# Editing a minibinder against an HTH hxlR-type domain-containing protein

The target is an HTH hxlR-type domain-containing protein, or possibly one domain of it: MVRKACSAAPNVLSPQCPTRMVLDLIADKWTTLVIYLLSQGTRRYGELQREVGGISQKMLTQTLRKLEHDGLVKRVVYPEVPPRTEYSLTELGTTLREPLGALCKWAVEHLPDVEKARKAGARQRARASEALSA

The starting design is a 63-residue minibinder with three helices: PSPAERREMARLLTFNLLLVLESEGDPEDDEAFLRVLARFARRAGSRRVERLVRRVAAFKRSR

Folding the sequences together gives this model.
């Protein structure tokens, strides 16, 4: 067999492309915080909600369900009274720590440059709007 | 939390500020998210990141 498909570049135009799936995940605001907290250890739902205190129950549940569906988080229900639900990163989910860390390092280095560029763009848009009004 | 963990949190918070700067979503959700980032910055002891969160919040309100 001469198949090299497993080593071929991902097709980023496909919705099933693994690289595109990962990029979509980390572009979601609440997802990165939840992944970070779970990288520190198993959490109960109430612990997560208190630590990300400002997130609605609906949004936290949706975030956790998405992560579970994507295989990054596992949920375990212990049949206690009352039942205890715990969340943790899967083995796959733990592999995200390194690439997320690299992105965070980039952000620390370049946020001032991004802010500068955005301020320059806002001034240019304001001048253009002013000219149109004149 | 260790000094390394505090630095890691500060980096994560800075990355999330970039996400908010690029956000075209719901302003109320952005405001809630920024409040959470500010609380995380206080817990990590990072006054610099707290000030940065405030500046981003002011920028988002001015749009």
């Amino acid at each position: 067999m001469v198949r090299k498909a497993c080593s071929a570049a991902p097709n980023v135009l496909s919705p099933q492309c693994p690289t595109r799936m990962v990029l979509d995940l980390i572009a979601d605001k609440w997802t990165t915080l939840v992944i970070y907290l779970l990288s520190q250890g198993t959490r109960r739902y109430g612990e997560l909600q208190r630590e990300v205190g400002g997130i609605s129950q609906k949004m936290l549940t949706q975030t956790l369900r998405k992560l579970e569906h994507d295989g990054l988080v596992k949920r375990v229900v212990y049949p206690e009274v009352p039942p205890r639900t715990e969340y943790s990163l899967t083995e796959l989910g733990t592999t995200l720590r390194e690439p997320l860390g690299a992105l965070c390092k980039w952000a620390v280095e370049h946020l001032p440059d991004v802010e500068k560029a955005r301020k320059a763009g806002a001034r240019q848009r304001a001048r253009a709007s002013e000219a149109l009004s004149a | 939390p260790s000094p390394a963990e505090r630095r890691e949190m500060a980096r994560l918070l800075t990355f999330n500020l970039l996400l908010v700067l690029e956000s075209e979503g719901d302003p109320e959700d952005d405001e809630a998210f920024l409040r959470v980032l500010a609380r995380f910055a206080r817990r990590a002891g990072s006054r610099r990141v707290e000030r940065l969160v405030r500046r981003v919040a002011a920028f988002k309100r001015s749009r």

All structures and changes in binding described here are computational predictions, unconfirmed by measurement.

The binder's first helix lays Leu12, Thr14, Phe15 and Leu18 against a largely hydrophobic target surface that includes Leu100, Cys104, Ala107 and Leu111. On either side, binder Glu8 and Glu22 form salt bridges with target Arg97 and Arg118, respectively. The second helix sets Phe33, Val36 and Phe40 against the region around target Trp30, Leu33 and Leu37, while its Asp29 and Asp30 pair with target Lys29. The third helix makes little contact.

Mutant 1. With Phe15→Tyr, predicted affinity increases over the starting design. In the binder's first helix, the ring still lies against target Leu100, Leu103, Cys104 and Ala107, and its new hydroxyl hydrogen-bonds to the backbone of target Ile26. Tyrosine probably suits this pocket because it reaches a polar partner while keeping most of the packing. This mutant becomes the current lead.

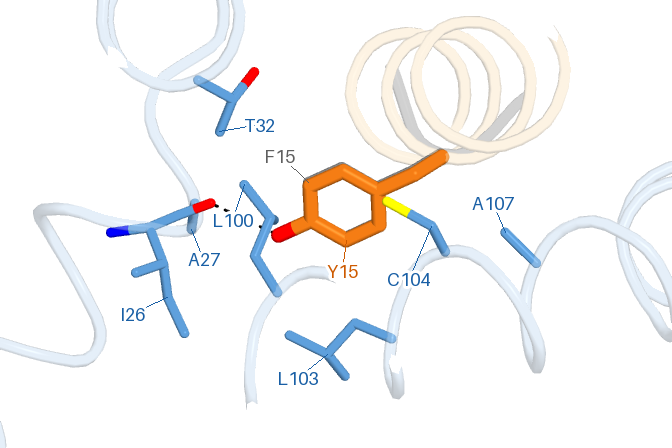
Phe15→Tyr, with the old side chain in gray, the new one in orange and target residues, including Ile26, Leu100 and Cys104, in blue. Each close-up shows one of several predicted models, with close polar atoms joined by dashes; a bond that most other predictions lack is treated as absent in the text.

Mutant 2. Under Ala32→Arg, the interface is predicted to become stronger than the current lead's. The alanine, in the second helix, only grazes target Trp30 and Gly54, whereas arginine is long enough to hydrogen-bond to the backbone of that glycine, in a target loop. This seems to outweigh the loss of binder Arg39's contacts with target Gly53. The edit is carried forward.

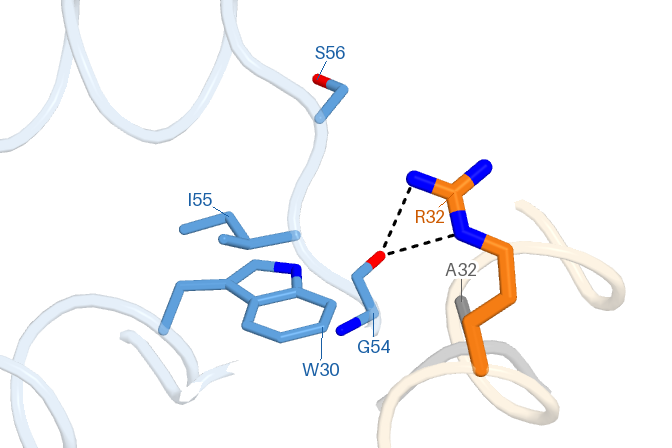
Ala32→Arg beside target Trp30, Gly54, Ile55 and Ser56.

Mutant 3. The binder with Asn16→Leu + Leu37→Val is predicted to be a far stronger hit than the current lead. Binder position 16 trades a hydrogen bond to target Thr32 for packing against target Lys29, Thr32 and Leu33. At binder position 37, the shorter valine withdraws from that same Leu33, which binder Phe40 now touches. The pair may give a better hydrophobic fit, but neither edit can be credited separately. Both join the current lead.

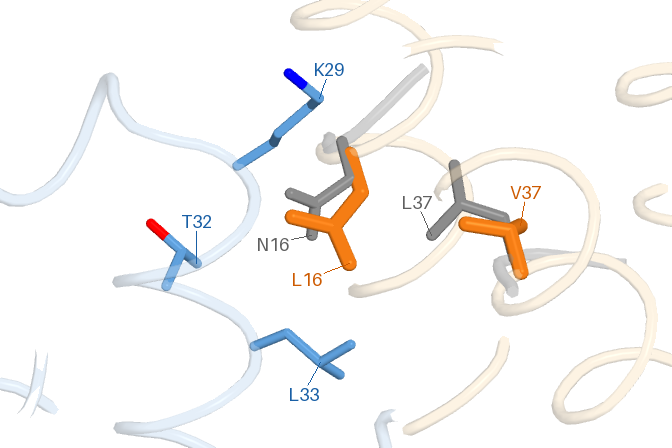
Asn16→Leu + Leu37→Val with target Lys29, Thr32 and Leu33.

Mutant 4. The takeaway for Tyr15→Phe is that predicted binding deteriorates relative to the current lead. This reversal preserves the ring's packing but removes the hydrogen bond to the backbone of target Ile26, supporting the idea that the hydroxyl itself is useful. The binder keeps Tyr15.

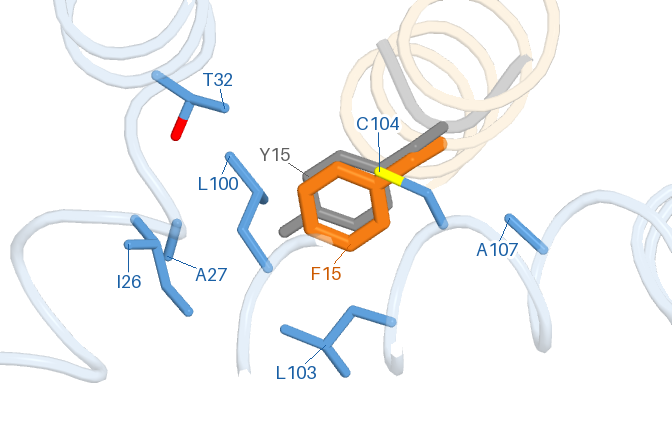
Tyr15→Phe among target Ile26, Thr32, Leu100, Leu103 and Cys104.

Mutant 5. Carrying Leu12→Gln, the binder is essentially unchanged from the current lead in predicted binding. Glutamine at this first-helix site stays against target Tyr36 but gives up target Leu100 and Cys104. Binder Glu8 and Met9 also leave that tyrosine, while binder Leu16 gains contact with it, which may partly compensate. The edit is not kept.

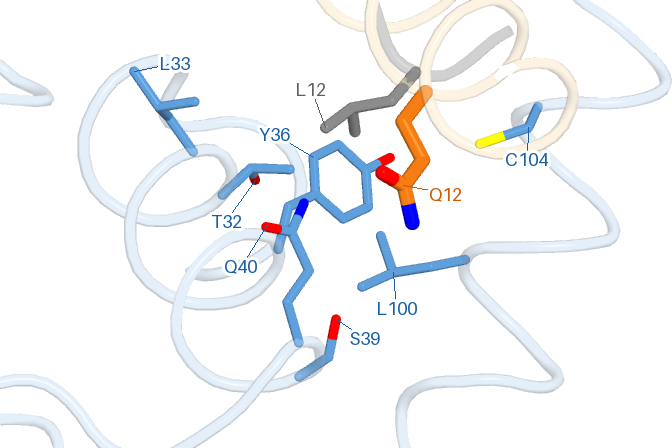
Leu12→Gln near target Tyr36, Leu100 and Cys104.

Mutant 6. Following Asp30→Tyr, predicted affinity decreases sharply from that of the current lead. The aspartate, in the second helix, forms a salt bridge with target Lys29 that a bulky, neutral tyrosine cannot reproduce. The mutant cannot be placed reliably on the target, so the lost charge pairing is only a plausible explanation. The aspartate stays.

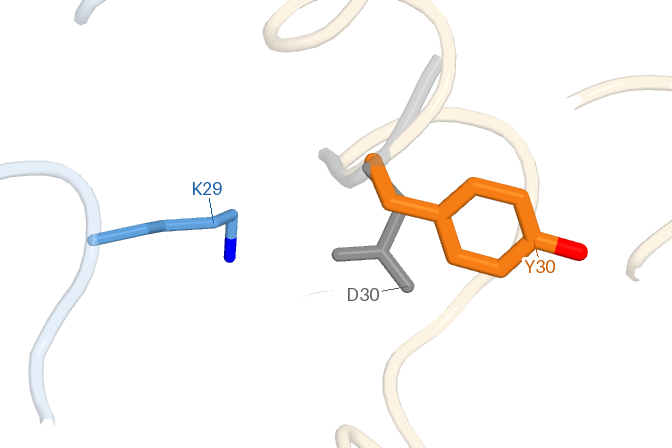
Asp30→Tyr beside target Lys29, with the mutant laid onto the earlier design's pose.

Mutant 7. Under Leu21→Trp, the modelled interface becomes neither stronger nor weaker than the current lead's. Late in the first helix, leucine rests on target Arg118, while tryptophan lies against target Leu111 and Glu115 instead. Binder Arg55 also comes near the like-charged target Lys119. The larger ring appears to exchange contacts without net benefit, and it is not adopted.

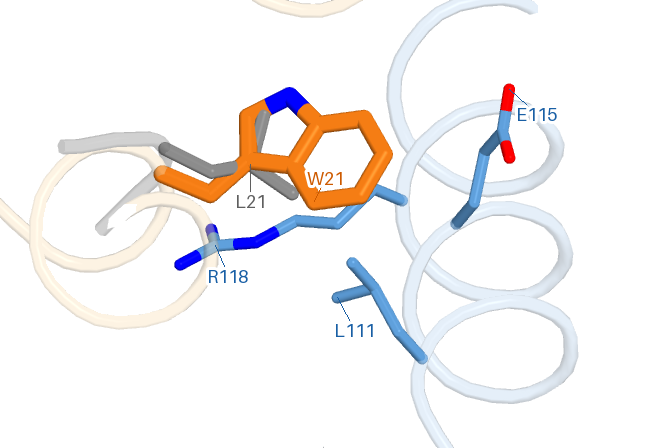
Leu21→Trp with target Leu111, Glu115 and Arg118.

Mutant 8. The binder with Phe40→Ile + Arg55→Asn is expected to be a weaker hit than the current lead. The second-helix phenylalanine spans target Leu33, Leu37 and Glu51, but isoleucine only brushes the first of these. In the third helix, asparagine forfeits the arginine's salt bridge to target Glu115. Either loss could explain the decline, and both edits are dropped.

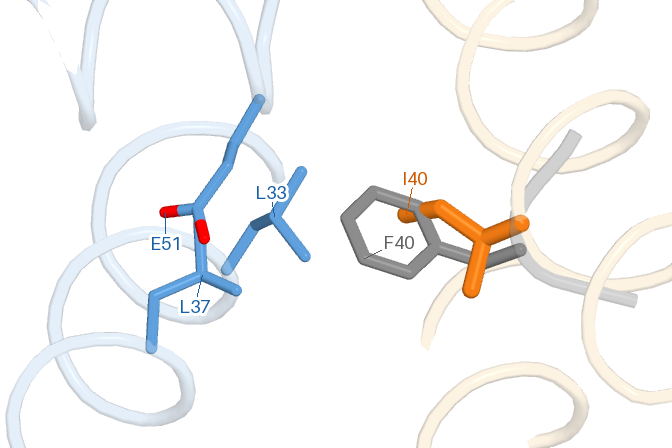
Phe40→Ile facing target Leu33, Leu37 and Glu51.

Mutant 9. For Leu12→Phe + Asp30→Tyr, the takeaway is that predicted binding deteriorates greatly against the current lead. The edits replace a leucine touching target Tyr36, Leu100 and Cys104 and an aspartate paired with target Lys29. No dependable bound arrangement emerges, so the new contacts are unknown. Because Asp30→Tyr is very damaging alone, this says little about phenylalanine at binder position 12. Neither edit is kept.

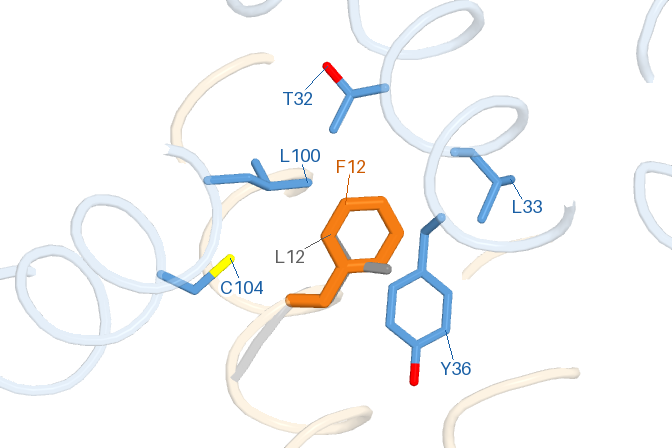
Leu12→Phe near target Tyr36, Leu100 and Cys104, with the mutant laid onto the earlier design's pose.

Mutant 10. Carrying Glu8→Arg + Leu18→Ser, the binder is impaired in predicted binding relative to the current lead. The charge reversal removes a salt bridge to target Arg97 and a hydrogen bond to target Tyr36. Farther along the first helix, the small, polar serine loses leucine's contact with target Trp106 and scarcely reaches target Leu111. Both edits plausibly cost something, though their shares cannot be separated. The current lead stands.

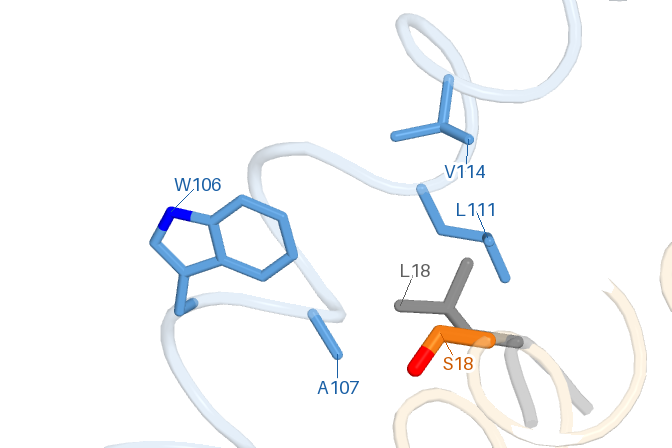
Leu18→Ser with target Trp106, Ala107, Leu111 and Val114.

Mutant 11. After Arg11→Ser, predicted affinity is maintained at about the current lead's level. The first-helix arginine lies along target Cys104, Lys105 and Val108, whereas serine makes only glancing contact there. That packing apparently contributes little overall. The edit is not carried forward.

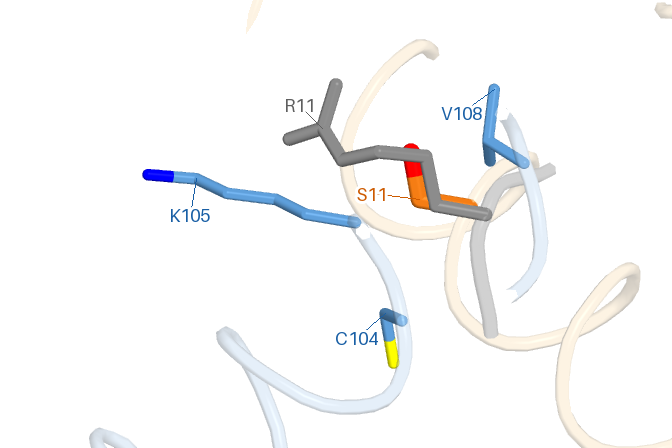
Arg11→Ser beside target Cys104, Lys105 and Val108.

Mutant 12. Under Met9→Leu, the interface is computed to be about as strong as the current lead's. Both hydrophobic side chains reach target Tyr36 from the first helix, which may make them interchangeable. Binder Glu8 loses its contacts with that tyrosine at no evident cost. Methionine is retained.

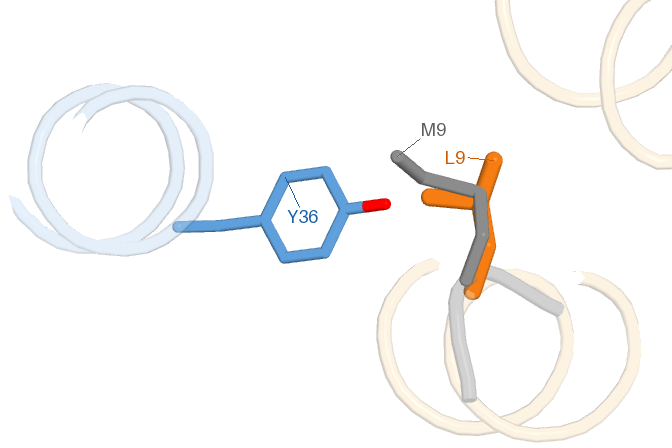
Met9→Leu next to target Tyr36.

Mutant 13. The binder with Tyr15→Phe + Leu19→Tyr is predicted to be a far weaker hit than the current lead. Binder position 15 again loses its hydrogen bond to target Ile26. One helical turn away, binder Tyr19 keeps leucine's contacts with target Ala27 and Lys29 and adds a hydrogen bond to that alanine's backbone. The drop exceeds that for Tyr15→Phe alone, suggesting that Leu19→Tyr does further harm here, although the contacts do not show why. Both edits are discarded.

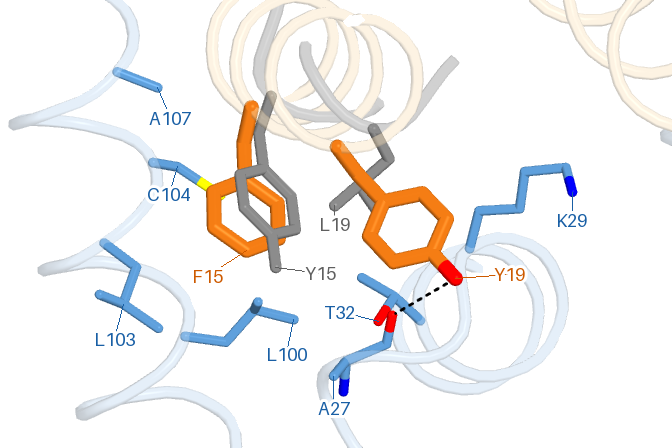
Tyr15→Phe + Leu19→Tyr among target Ala27, Lys29, Thr32 and Leu103.

Mutant 14. The takeaway for Phe33→Tyr is that predicted binding falls far below the current lead's. This second-helix ring stays against target Lys29 and Trp30, and gains contact with target Leu33 and a hydrogen bond to the lysine's backbone. Meanwhile, binder Leu16 loses contact with target Lys29, and binder Glu8 loses its hydrogen bond to target Tyr36. Accommodating the hydroxyl may disturb neighbouring packing, so a new hydrogen bond need not be a net gain. The edit is rejected.

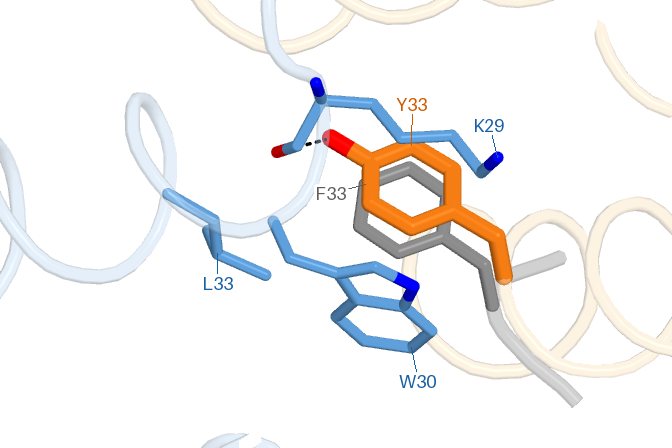
Phe33→Tyr with target Lys29, Trp30 and Leu33.

Mutant 15. Carrying Leu21→Phe + Phe40→Leu, the binder is about level with the current lead in predicted binding. Binder Phe21 keeps target Arg118 and adds target Val114 and Glu115. Binder Leu40 holds target Leu33 but lets go of target Leu37 and Glu51, and binder Arg32 loses its hold on target Gly54. Gains and losses may cancel, or each may be small. Neither edit is adopted.

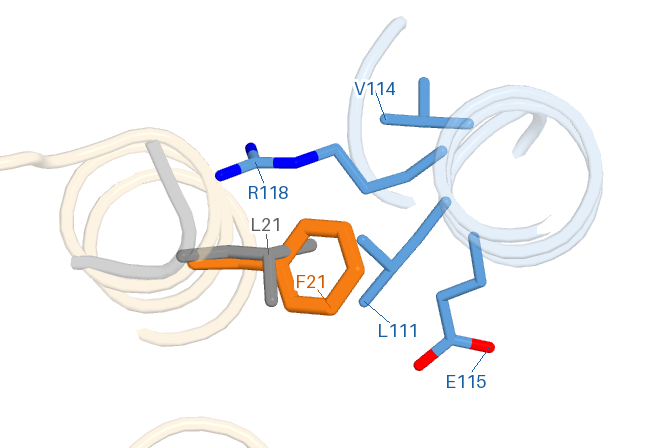
Leu21→Phe near target Leu111, Val114, Glu115 and Arg118.

Mutant 16. Following Phe33→Trp, predicted affinity decreases steeply compared with the current lead. Tryptophan still touches target Lys29 and Trp30, but binder Leu16 again loses that lysine, and binder Arg11 loses target Cys104. Tyrosine and tryptophan are both larger than phenylalanine, so their shared result suggests a site with little room to spare. The binder keeps Phe33.

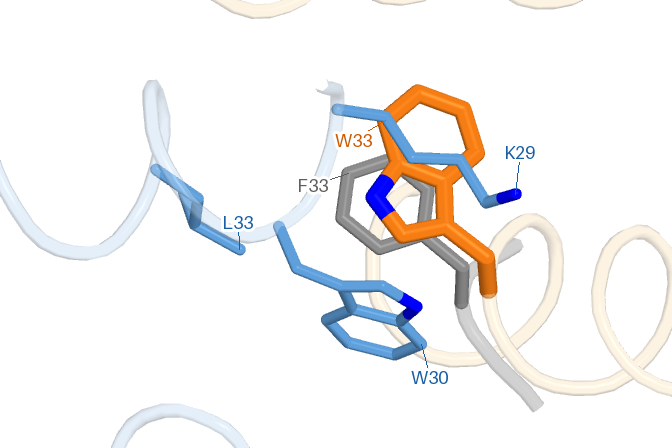
Phe33→Trp with target Lys29, Trp30 and Leu33.

The best design overall is mutant 3, which carries Phe15→Tyr + Asn16→Leu + Ala32→Arg + Leu37→Val and is predicted to bind far better than the starting design.

Its sequence is: PSPAERREMARLLTYLLLLVLESEGDPEDDERFLRVVARFARRAGSRRVERLVRRVAAFKRSR

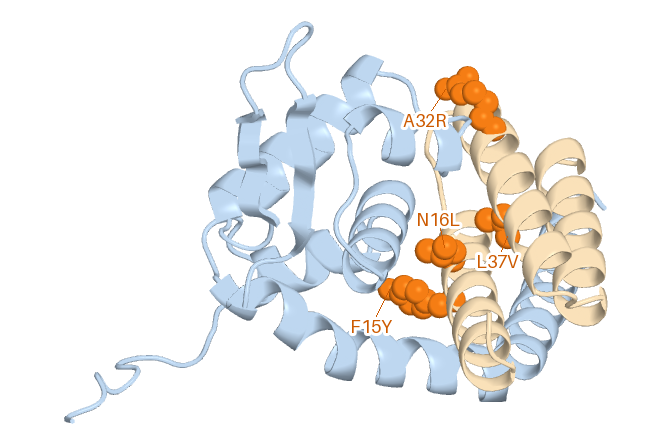
The whole final complex, with the target in pale blue, the binder in pale orange and the side chains that differ from the start as orange spheres.

For this target, the predictions favor a hydrophobic face on the binder's first two helices, supported by well-placed polar groups. Binder position 15 does better with tyrosine, which fills the pocket at target Leu100 and Cys104 while reaching the backbone of target Ile26. Arginine is favored at binder position 32, facing the target's Gly54 loop, and so is the pairing of binder Leu16 with Val37. The predictions also favor keeping the binder's Phe33 and acidic Asp30 beside target Lys29. Binder Glu8, Leu18, Leu19, Phe40 and Arg55 look worth preserving too, though that evidence comes only from combined edits.

Binder positions 9, 11, 12 and 21 each tolerate a substitution without predicted gain. The changes to avoid are larger rings at binder position 33, tyrosine in place of the acid at 30, loss of the hydroxyl at 15 and, less certainly, tyrosine at 19.